# An antibody Fv against an XRE-family helix-turn-helix domain

The target is the helix-turn-helix domain of an XRE-family DNA-binding transcriptional regulator from Bacillota.

Target sequence: MRDWLKEIRRQRGYTQEKVAELSNIQRAYYTMIESGNRNPSVSAAKAIGSALGFDWTIFFENKRNETKQNTTSAS

Starting antibody Fv: VH: EVKLVESGGGLVQPGGSLRLACATSGFNFNDYFMSWVRQPPGKALEWLGFIIYHNGETTTEYSASVKGRFTISRDNSQSSLYLQMNTLRAEDSATYYCARGSRDDPLVFPYWGQGTLVTVSA VL: DIVMTQSPSSLAVSAGEKVTMNCKSSQSLLISSYNRNYLAWYQQKPGQSPKLLIYWASTRYSGVPDRFTGSGSGTDFALTISSVQAEDLAVYYCKQNYYGITFGGGTKLEIK

Predicted complex (target, then binder):
Amino acid sequence: MRDWLKEIRRQRGYTQEKVAELSNIQRAYYTMIESGNRNPSVSAAKAIGSALGFDWTIFFENKRNETKQNTTSAS
Amino acid sequence: EVKLVESGGGLVQPGGSLRLACATSGFNFNDYFMSWVRQPPGKALEWLGFIIYHNGETTTEYSASVKGRFTISRDNSQSSLYLQMNTLRAEDSATYYCARGSRDDPLVFPYWGQGTLVTVSA
Amino acid sequence: DIVMTQSPSSLAVSAGEKVTMNCKSSQSLLISSYNRNYLAWYQQKPGQSPKLLIYWASTRYSGVPDRFTGSGSGTDFALTISSVQAEDLAVYYCKQNYYGITFGGGTKLEIK
């Protein structure tokens, strides 16, 4: 579950359908992205970030960190 | 040891072009976001853009100030980052840094090169 | 664009004194479900490249002395140096990466 994405969407007053429309992606795809059941492509992430006004790279900060075990994450 | 080394700076006339390079070592180049950041003499830092390699695809993003004039590229086989600067203006005069993103947040920069100076003057 | 405003633009203190410098954003940098602010602090000593001090408003980067403390949330942030040392002479920049990437204008710290 991407609670952070749901929070940003709700702050804008948008439905999942409205975000999907603004992002030019299928509503089911957006719903799966928000629920955490699917990772967005970079193209989809950029479109969603633009539609909702946040940096799309947030989609990748946890997933990249989870797949890479580095003792100096910020370093 | 993580190392970033910029090169290719110099004096260029307005309207000219210049290509900067950033040679990297000490980390898996393909796993990290790479950014270019500049700093005019005596002024604040300005982010210019980044490049990412993800699932076989390369994606770039640019600040509005350089979009359309600057192009970021990478050579994964040489672990190198490039900045092609076209249609240069006096306001592009700055020290140019390459910076590596972090694993926690790809737009937080724990590693920077030493910078390379670009001077645009008639 | 999210505008980052730093204050003061410069200050001078004696070694051993406590300093606080401020950074204000034109909109919130907080994602409350993460309890995370997309705000970082960088130090740039004369003639050197920037160095990361603090990210996510209050997370100290590895190897940064604990006299450096980041605080604040939402739109108002501060960097505090609890006992300033001579090597802390630098310009300090805040940077947001909530939407786009913008740096503040910097705070120049001088040691008397």
């Amino acid at each position: 579950m991407r609670d952070w994405l749901k929070e940003i969407r709700r702050q804008r007053g948008y439905t999942q359908e409205k975000v999907a429309e603004l992002s030019n992606i299928q509503r089911a795809y957006y719903t799966m992205i928000e629920s955490g059941n699917r990772n967005p492509s970079v193209s989809a992430a950029k479109a969603i970030g633009s539609a909702l006004g946040f940096d799309w790279t947030i989609f990748f900060e946890n997933k990249r960190n989870e797949t890479k075990q580095n003792t100096t994450s910020a370093s | 040891e993580v190392k970033l080394v910029e090169s290719g700076g110099g004096l260029v006339q307005p309207g000219g072009s210049l290509r900067l390079a950033c040679a990297t070592s000490g980390f898996n180049f393909n796993d990290y976001f790479m950014s270019w950041v500049r700093q005019p003499p005596g002024k604040a830092l300005e982010w210019l853009g980044f490049i990412i390699y993800h699932n076989g695809e390369t994606t770039t993003e640019y600040s509005a100030s350089v979009k359309g004039r600057f192009t970021i590229s990478r050579d994964n086989s040489q672990s190198s980052l490039y900045l092609q600067m076209n249609t240069l203006r006096a306001e592009d005069s700055a020290t140019y840094y390459c910076a590596r993103g972090s694993r926690d947040d790809p737009l937080v920069f724990p590693y920077w090169g030493q910078g390379t100076l670009v001077t645009v003057s008639a | 664009d999210i505008v980052m405003t730093q204050s003061p633009s410069s200050l001078a203190v004696s070694a051993g004194e406590k300093v606080t410098m401020n950074c204000k954003s034109s909109q919130s940098l907080l994602i409350s479900s993460y309890n995370r602010n997309y705000l970082a602090w960088y130090q740039q000593k004369p003639g050197q490249s920037p160095k990361l001090l603090i990210y996510w408003a209050s997370t100290r980067y590895s190897g940064v002395p604990d006299r450096f403390t980041g605080s604040g949330s939402g739109t108002d942030f501060a960097l505090t140096i609890s006992s300033v040392q001579a090597e802390d002479l630098a310009v300090y920049y805040c940077k947001q990466n909530y939407y786009g990437i913008t740096f503040g204008g910097g705070t120049k710290l001088e040691i008397k």

The site combines the target's N-terminal helix (D3, W4, E7, I8, Q11) with helices and loops running from V42 to N62. The Fv's light chain initially meets that first helix, G53 to D55, I58 and E61, while its heavy chain lies mainly against V42, K46, W56, T57, F60 and E61.

Every structure and binding effect described here is computed, not measured. Binder residues carry H: or L: for the heavy or light chain, and target residues have no prefix. Numbering is sequential along each chain, not by an antibody scheme. Each variant is compared with the template, the best design so far, and takes its place only if predicted to bind better.

## CDR-H3 and CDR-L1

Should H:R103Q be considered a gain-of-binding variant? No, the predicted effect is neutral. The arginine in CDR-H3 has no consistent target contact, and glutamine only brushes N62, N65, K68 and Q69. Elsewhere H:T59 gains packing on W56 while H:H54 leaves V42. This position seems too peripheral for the exchange to matter.

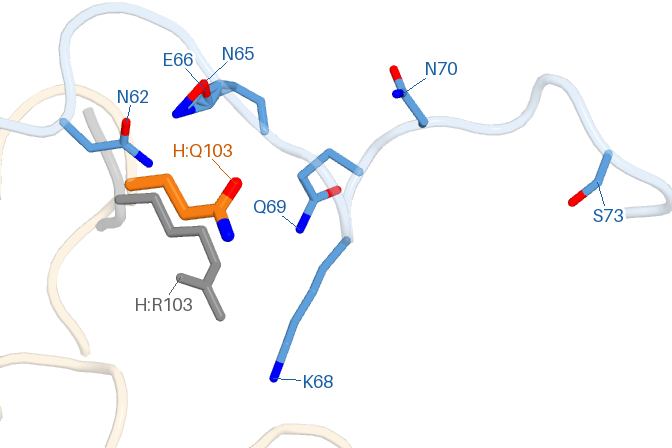
H:R103Q near target N62, N65, K68 and Q69, with the old side chain gray, the new one orange and target residues blue. Throughout, dashed lines are the polar contacts of just the one model drawn; some don't hold up in repeat predictions, and the text doesn't count them.

Is the Fv a worse binder than the template after L:Y34L? No, it is predicted to bind better. The CDR-L1 tyrosine packs against W4 and hydrogen-bonds to it, whereas leucine keeps only the packing. A compact nonpolar group may suit the tryptophan ring well enough to make that bond dispensable. L:Y34L joins the template.

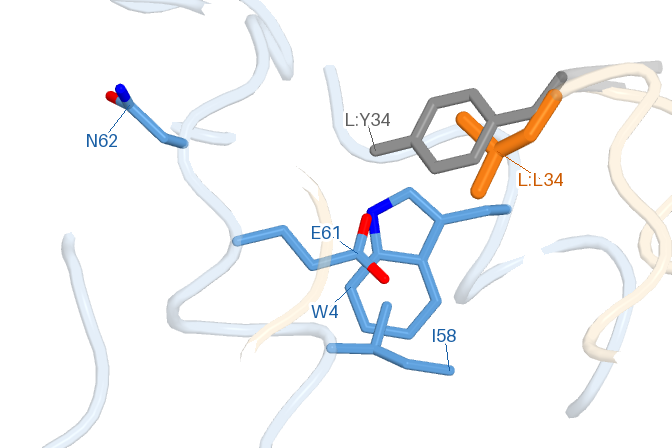
L:Y34L with target W4, I58, E61 and N62.

Is the L:S33R variant a weaker or stronger partner for the target? Much weaker, the prediction suggests. This CDR-L1 serine rests on D3, hydrogen-bonds to the backbone of W4, and bonds to E7 through both its side chain and its backbone. Arginine lies across all three residues and forms a salt bridge with E7, but the serine's bonds disappear, as does the backbone bond from L:S32 to E7. The salt bridge seems a poor substitute for that close-fitting network.

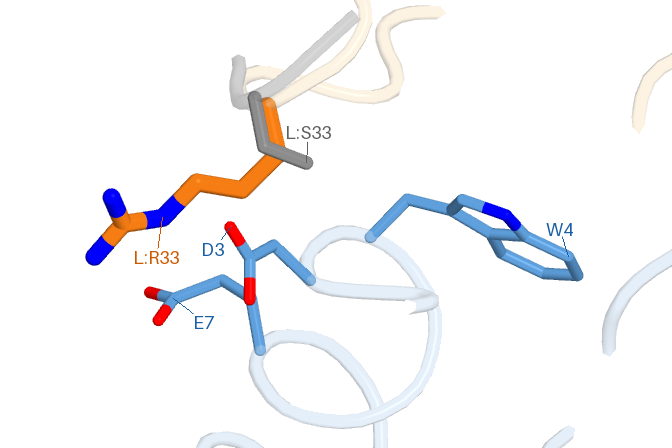
L:S33R with target D3, W4 and E7.

How does predicted affinity change with L:S33K? It falls sharply. Lysine packs on D3, W4 and E7 and keeps the backbone bond to E7, but the hydroxyl's bonds are lost, L:S32 again loses its backbone bond, and the Fv shifts. Although the patch is acidic, a small hydrogen-bonding group appears to fit it better than a long positive one.

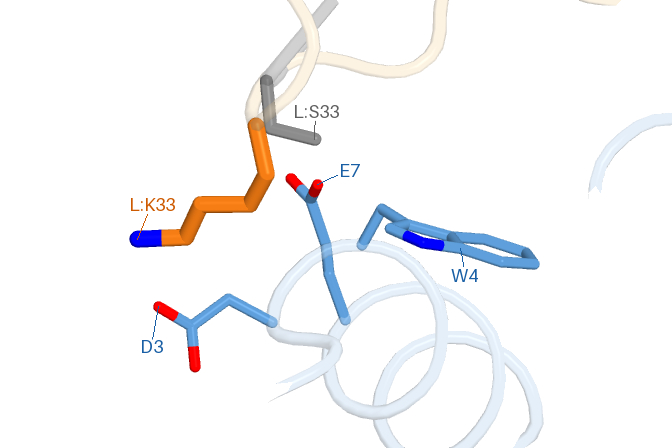
L:S33K with target D3, W4 and E7.

## CDR-L3 and CDR-H3

If L:Y99N went into the binder, would the complex be more or less stable? About equally stable, as modelled. Asparagine preserves the CDR-L3 tyrosine's packing on G53 and F54, and neighboring L:G100 gains a backbone hydrogen bond to D55. An aromatic ring therefore seems unnecessary here, provided the loop stays in contact.

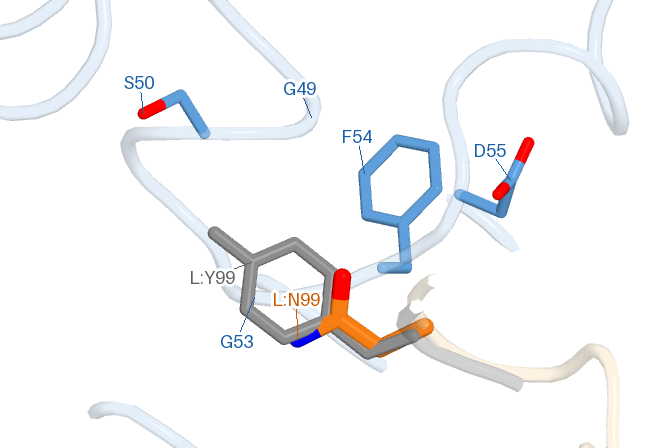
L:Y99N with target G53, F54 and D55.

Is the H:D104Y variant a poorer binder than the template? No, it is predicted to be equivalent. Aspartate and tyrosine both merely graze E61 and N62 from CDR-H3, which may be why neither charge nor size matters much. Packing on W56 passes from H:I52 to H:F33, and H:P106 settles against T57.

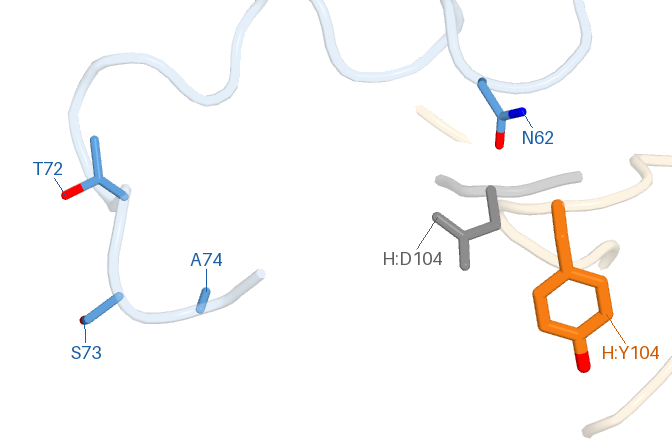
H:D104Y with target N62, T72, S73 and A74.

Does H:R100Y count as a gain-of-binding variant? No, computed binding is essentially unchanged. Neither side chain at this CDR-H3 position keeps a contact with the target. H:T59 gains a hydrogen bond to K46 and H:P106 takes over packing on T57 from H:F33, with no apparent net benefit.

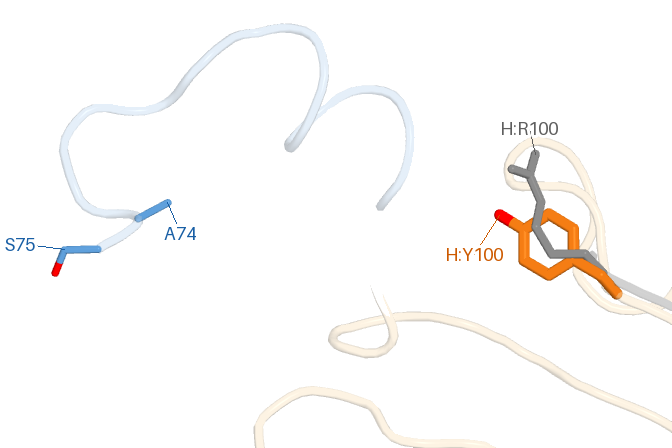
H:R100Y with target A74 and S75.

Does H:P106T leave the Fv a worse binder than the template? No, it is expected to bind better. In the template this CDR-H3 proline only skims T57, and threonine only skims E61, so direct contacts explain little. The Fv repositions: H:L107 gains packing on D55, H:F50 leaves T57, and the acidic H:D105 is no longer close to the acidic E61. Removing proline's backbone constraint may let the loop ease that repulsion. H:P106T is carried forward.

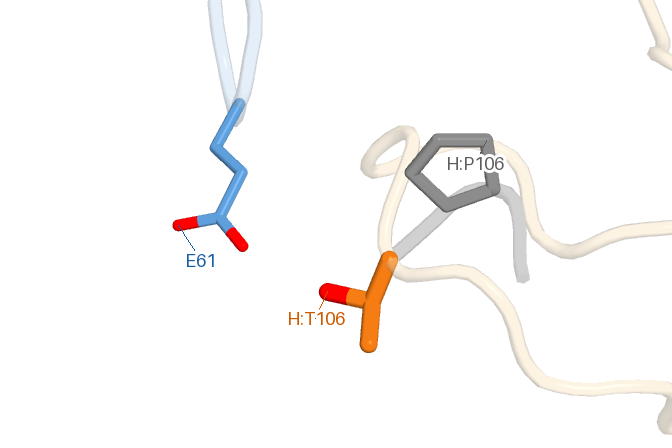
H:P106T near target E61, with the old binder laid onto the new pose.

## The light chain from F54 to E61 and at the N-terminal helix

Does L:Y98V make a weaker or stronger partner for the target? Far weaker, by prediction. The CDR-L3 tyrosine packs on F54 while its backbone hydrogen-bonds to the backbone of D55. With valine, no reliable binding arrangement emerges, so its contacts cannot be described. The short, branched side chain may fail to supply the packing that holds this backbone pairing in place.

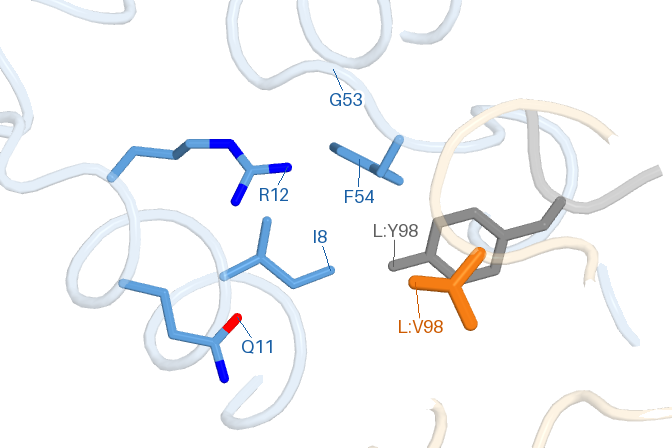
L:Y98V with target I8, Q11, R12, G53 and F54.

What happens to predicted affinity with L:S33A + L:Y99S? It drops steeply. Alanine packs on D3 and W4 and keeps the backbone bond to E7, but has no hydroxyl for the serine's other bonds. Serine at L:99 makes only glancing contact with G53, F54 and D55, where tyrosine packs on the first two, and the Fv moves. Two contact points loosen together, so the loss cannot be assigned to either replacement.

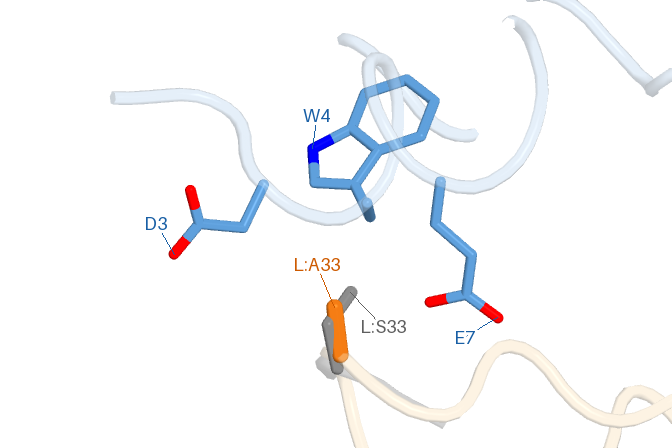
L:S33A with target D3, W4 and E7.

With L:Y38L + L:Y98R in the binder, would the complex be more or less stable? Much less stable, according to the model. L:Y38 in CDR-L1 packs on I58 and E61 and hydrogen-bonds to E61, a bond that a leucine side chain cannot make. Arginine meanwhile removes the L:Y98 ring from F54. The variant has no dependable modelled position on the target. Since L:Y98V alone is also very damaging, this result does not establish how much L:Y38 matters.

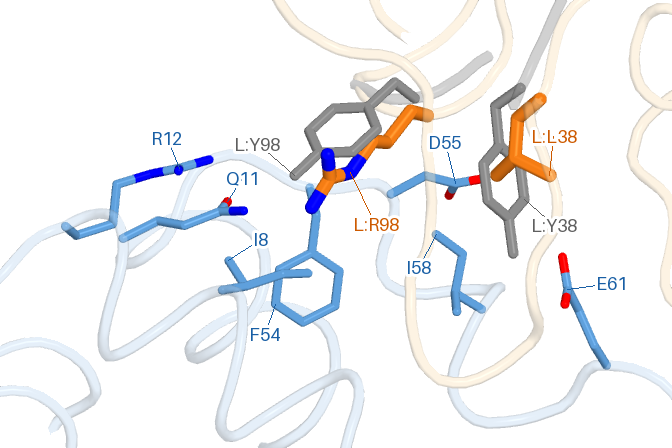
L:Y38L + L:Y98R near target F54, D55, I58 and E61, with the variant laid onto the earlier design's pose.

Is the L:R36N variant a poorer binder than the template? Yes, it is predicted to be poorer. The CDR-L1 arginine forms a salt bridge with E61, whereas the shorter, neutral asparagine hardly reaches it, and the Fv shifts. Losing the charge pair is a plausible cost in this particular template.

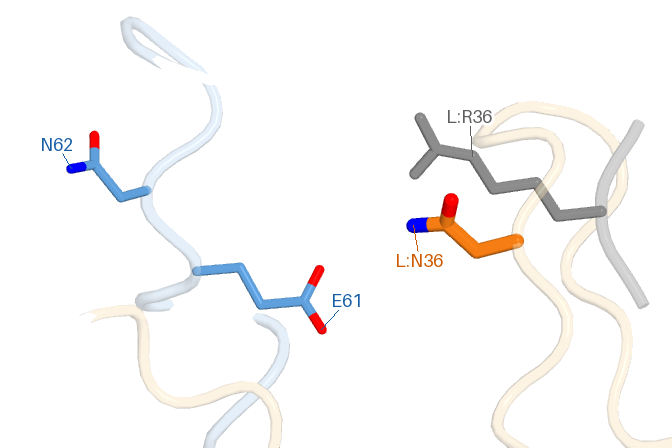
L:R36N with target E61 and N62.

## Around the target's G53 to E61

Should H:F50L + H:D105L be considered a gain-of-binding variant? Yes, it gains predicted binding. In CDR-H2, phenylalanine packs on W56, while leucine has no lasting contact. In CDR-H3, aspartate lightly touches T57, F60 and E61, and leucine only the first two. The Fv resettles, with H:T59 hydrogen-bonding to K46 and L:I31 packing on I58. Removing a negative charge near F60 and E61 could help, as could the room left by the ring, but neither replacement is isolated. Both enter the template.

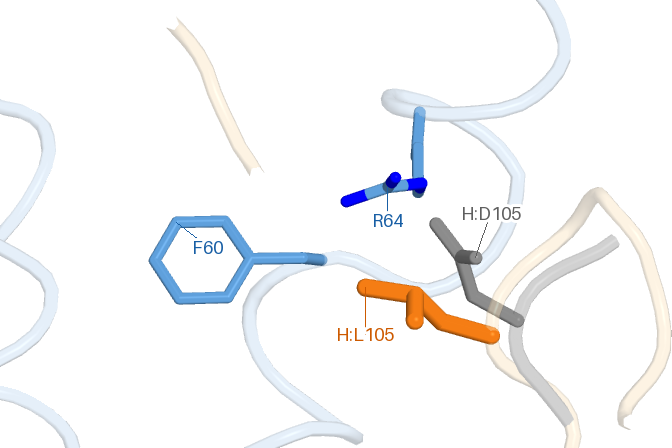
H:D105L near target F60 and R64, with the old binder laid onto the new pose.

Is the Fv a worse binder than the template after H:T106P + L:I101V? No, its predicted binding is about the same. Threonine now has no regular contact, while the restored proline packs on T57, F60 and E61. Neither residue at L:101, in CDR-L3, engages the target. As the Fv moves, H:F33 gains packing on W56, T57 and F60, but H:I52 and H:T59 leave W56 and H:T59 loses its bond to K46. These changes may offset each other. Threonine's earlier advantage may also depend on H:D105, which is now gone.

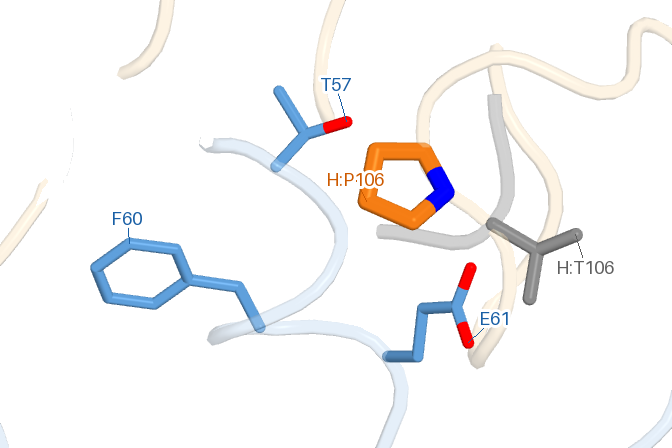
H:T106P with target T57, F60 and E61.

Is the L:R36I + L:I101V variant a weaker or stronger partner? Neither, the prediction suggests. Isoleucine gives up the arginine's salt bridge with E61 and makes no steady contact, and L:101 again stays off the target. The Fv shifts, bringing H:F33 onto W56, T57 and F60 at the expense of H:I52 on W56, L:I31 on I58 and the bond from H:T59 to K46. The salt bridge thus seems dispensable in some settings. The contacts do not settle whether the contrast with L:R36N comes from the side chain, the newer template or the accompanying valine.

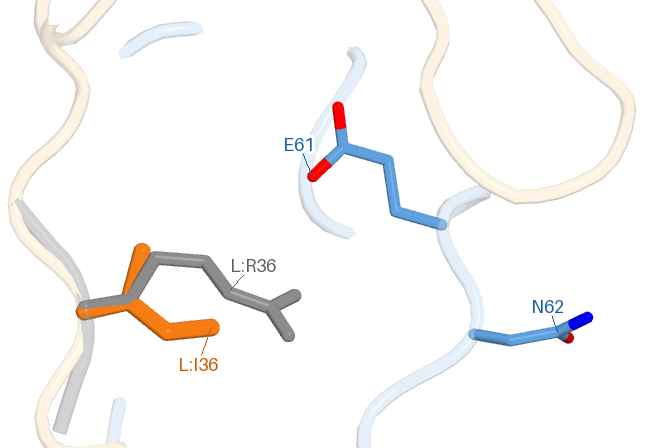
L:R36I with target E61 and N62.

What change in predicted affinity follows L:Y99E? It falls a long way. Tyrosine packs on S50, G53 and F54, whereas glutamate only grazes G53, F54 and D55. The Fv is displaced, and packing of H:T59 on K46 and of L:I31 on I58 is lost. Since neutral asparagine is tolerated in an earlier template, the likely problem is a negative charge beside D55, together with the lost packing.

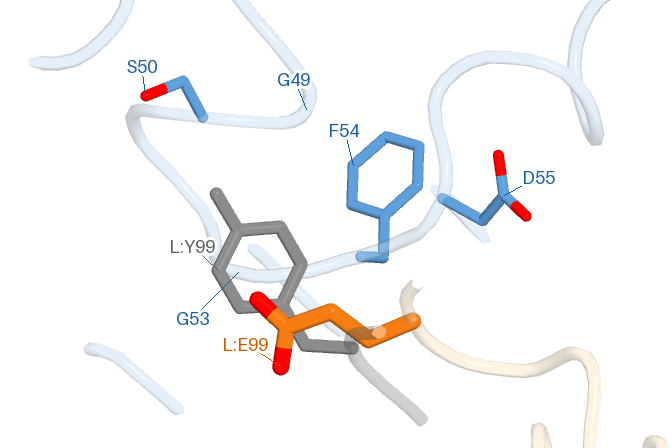
L:Y99E with target S50, G53, F54 and D55.

If H:L105F went into the binder, would the complex be more or less stable? About equally stable, as computed. Phenylalanine packs on T57 and F60, which leucine only brushes, and the Fv shifts. The extra contact brings no evident gain, so either nonpolar side chain seems acceptable.

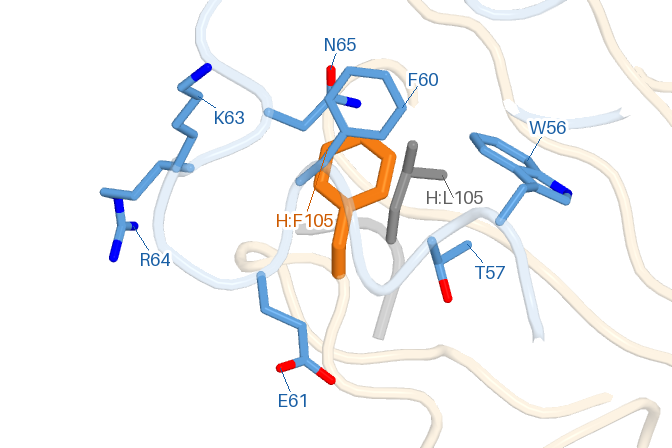
H:L105F with target W56, T57, F60 and E61.

## The whole interface

The best design carries L:Y34L + H:P106T + H:F50L + H:D105L. It is predicted to bind far better than the starting Fv, with a confidently modelled interface.

Final sequence: VH: EVKLVESGGGLVQPGGSLRLACATSGFNFNDYFMSWVRQPPGKALEWLGLIIYHNGETTTEYSASVKGRFTISRDNSQSSLYLQMNTLRAEDSATYYCARGSRDLTLVFPYWGQGTLVTVSA VL: DIVMTQSPSSLAVSAGEKVTMNCKSSQSLLISSLNRNYLAWYQQKPGQSPKLLIYWASTRYSGVPDRFTGSGSGTDFALTISSVQAEDLAVYYCKQNYYGITFGGGTKLEIK

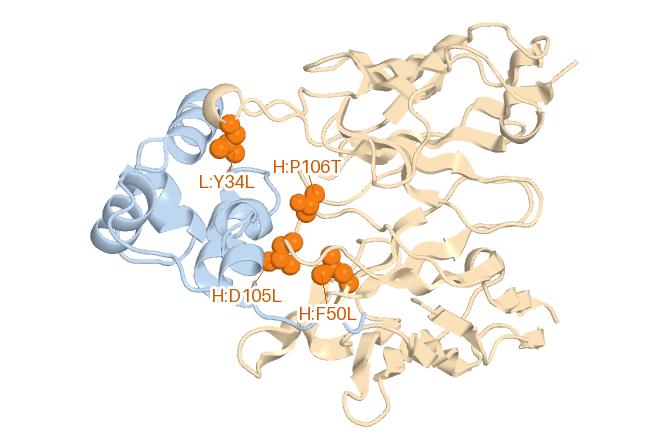
The final complex, with the target pale blue, the binder pale orange and side chains that differ from the start shown as orange spheres.

At the target's N-terminal helix, the predictions favor a small hydroxyl at L:33 that bonds to W4 and E7, supported by the backbone of L:S32, with nonpolar L:I31 and L:L34 against W4. Along G53 to D55, they favor tyrosine at L:98 and a neutral residue that maintains packing at L:99, either tyrosine or asparagine. E61 is met by L:Y38 and L:R36, although the arginine's value depends on context.

On the heavy chain, H:I52, H:T59, H:T60 and H:E61 hold the V42, K46 and W56 patch, and H:L107 rests on D55, but none is tested by replacement. Leucine or phenylalanine suits H:105, while H:100, H:103 and H:104 tolerate the replacements tried.

The predictions argue against long positive side chains at L:33, loss of the ring at L:98, glutamate at L:99 and asparagine at L:36, and more tentatively against an acidic CDR-H3 residue crowding E61. They favor preserving the light chain's close fit over simply adding charge pairs or bulk.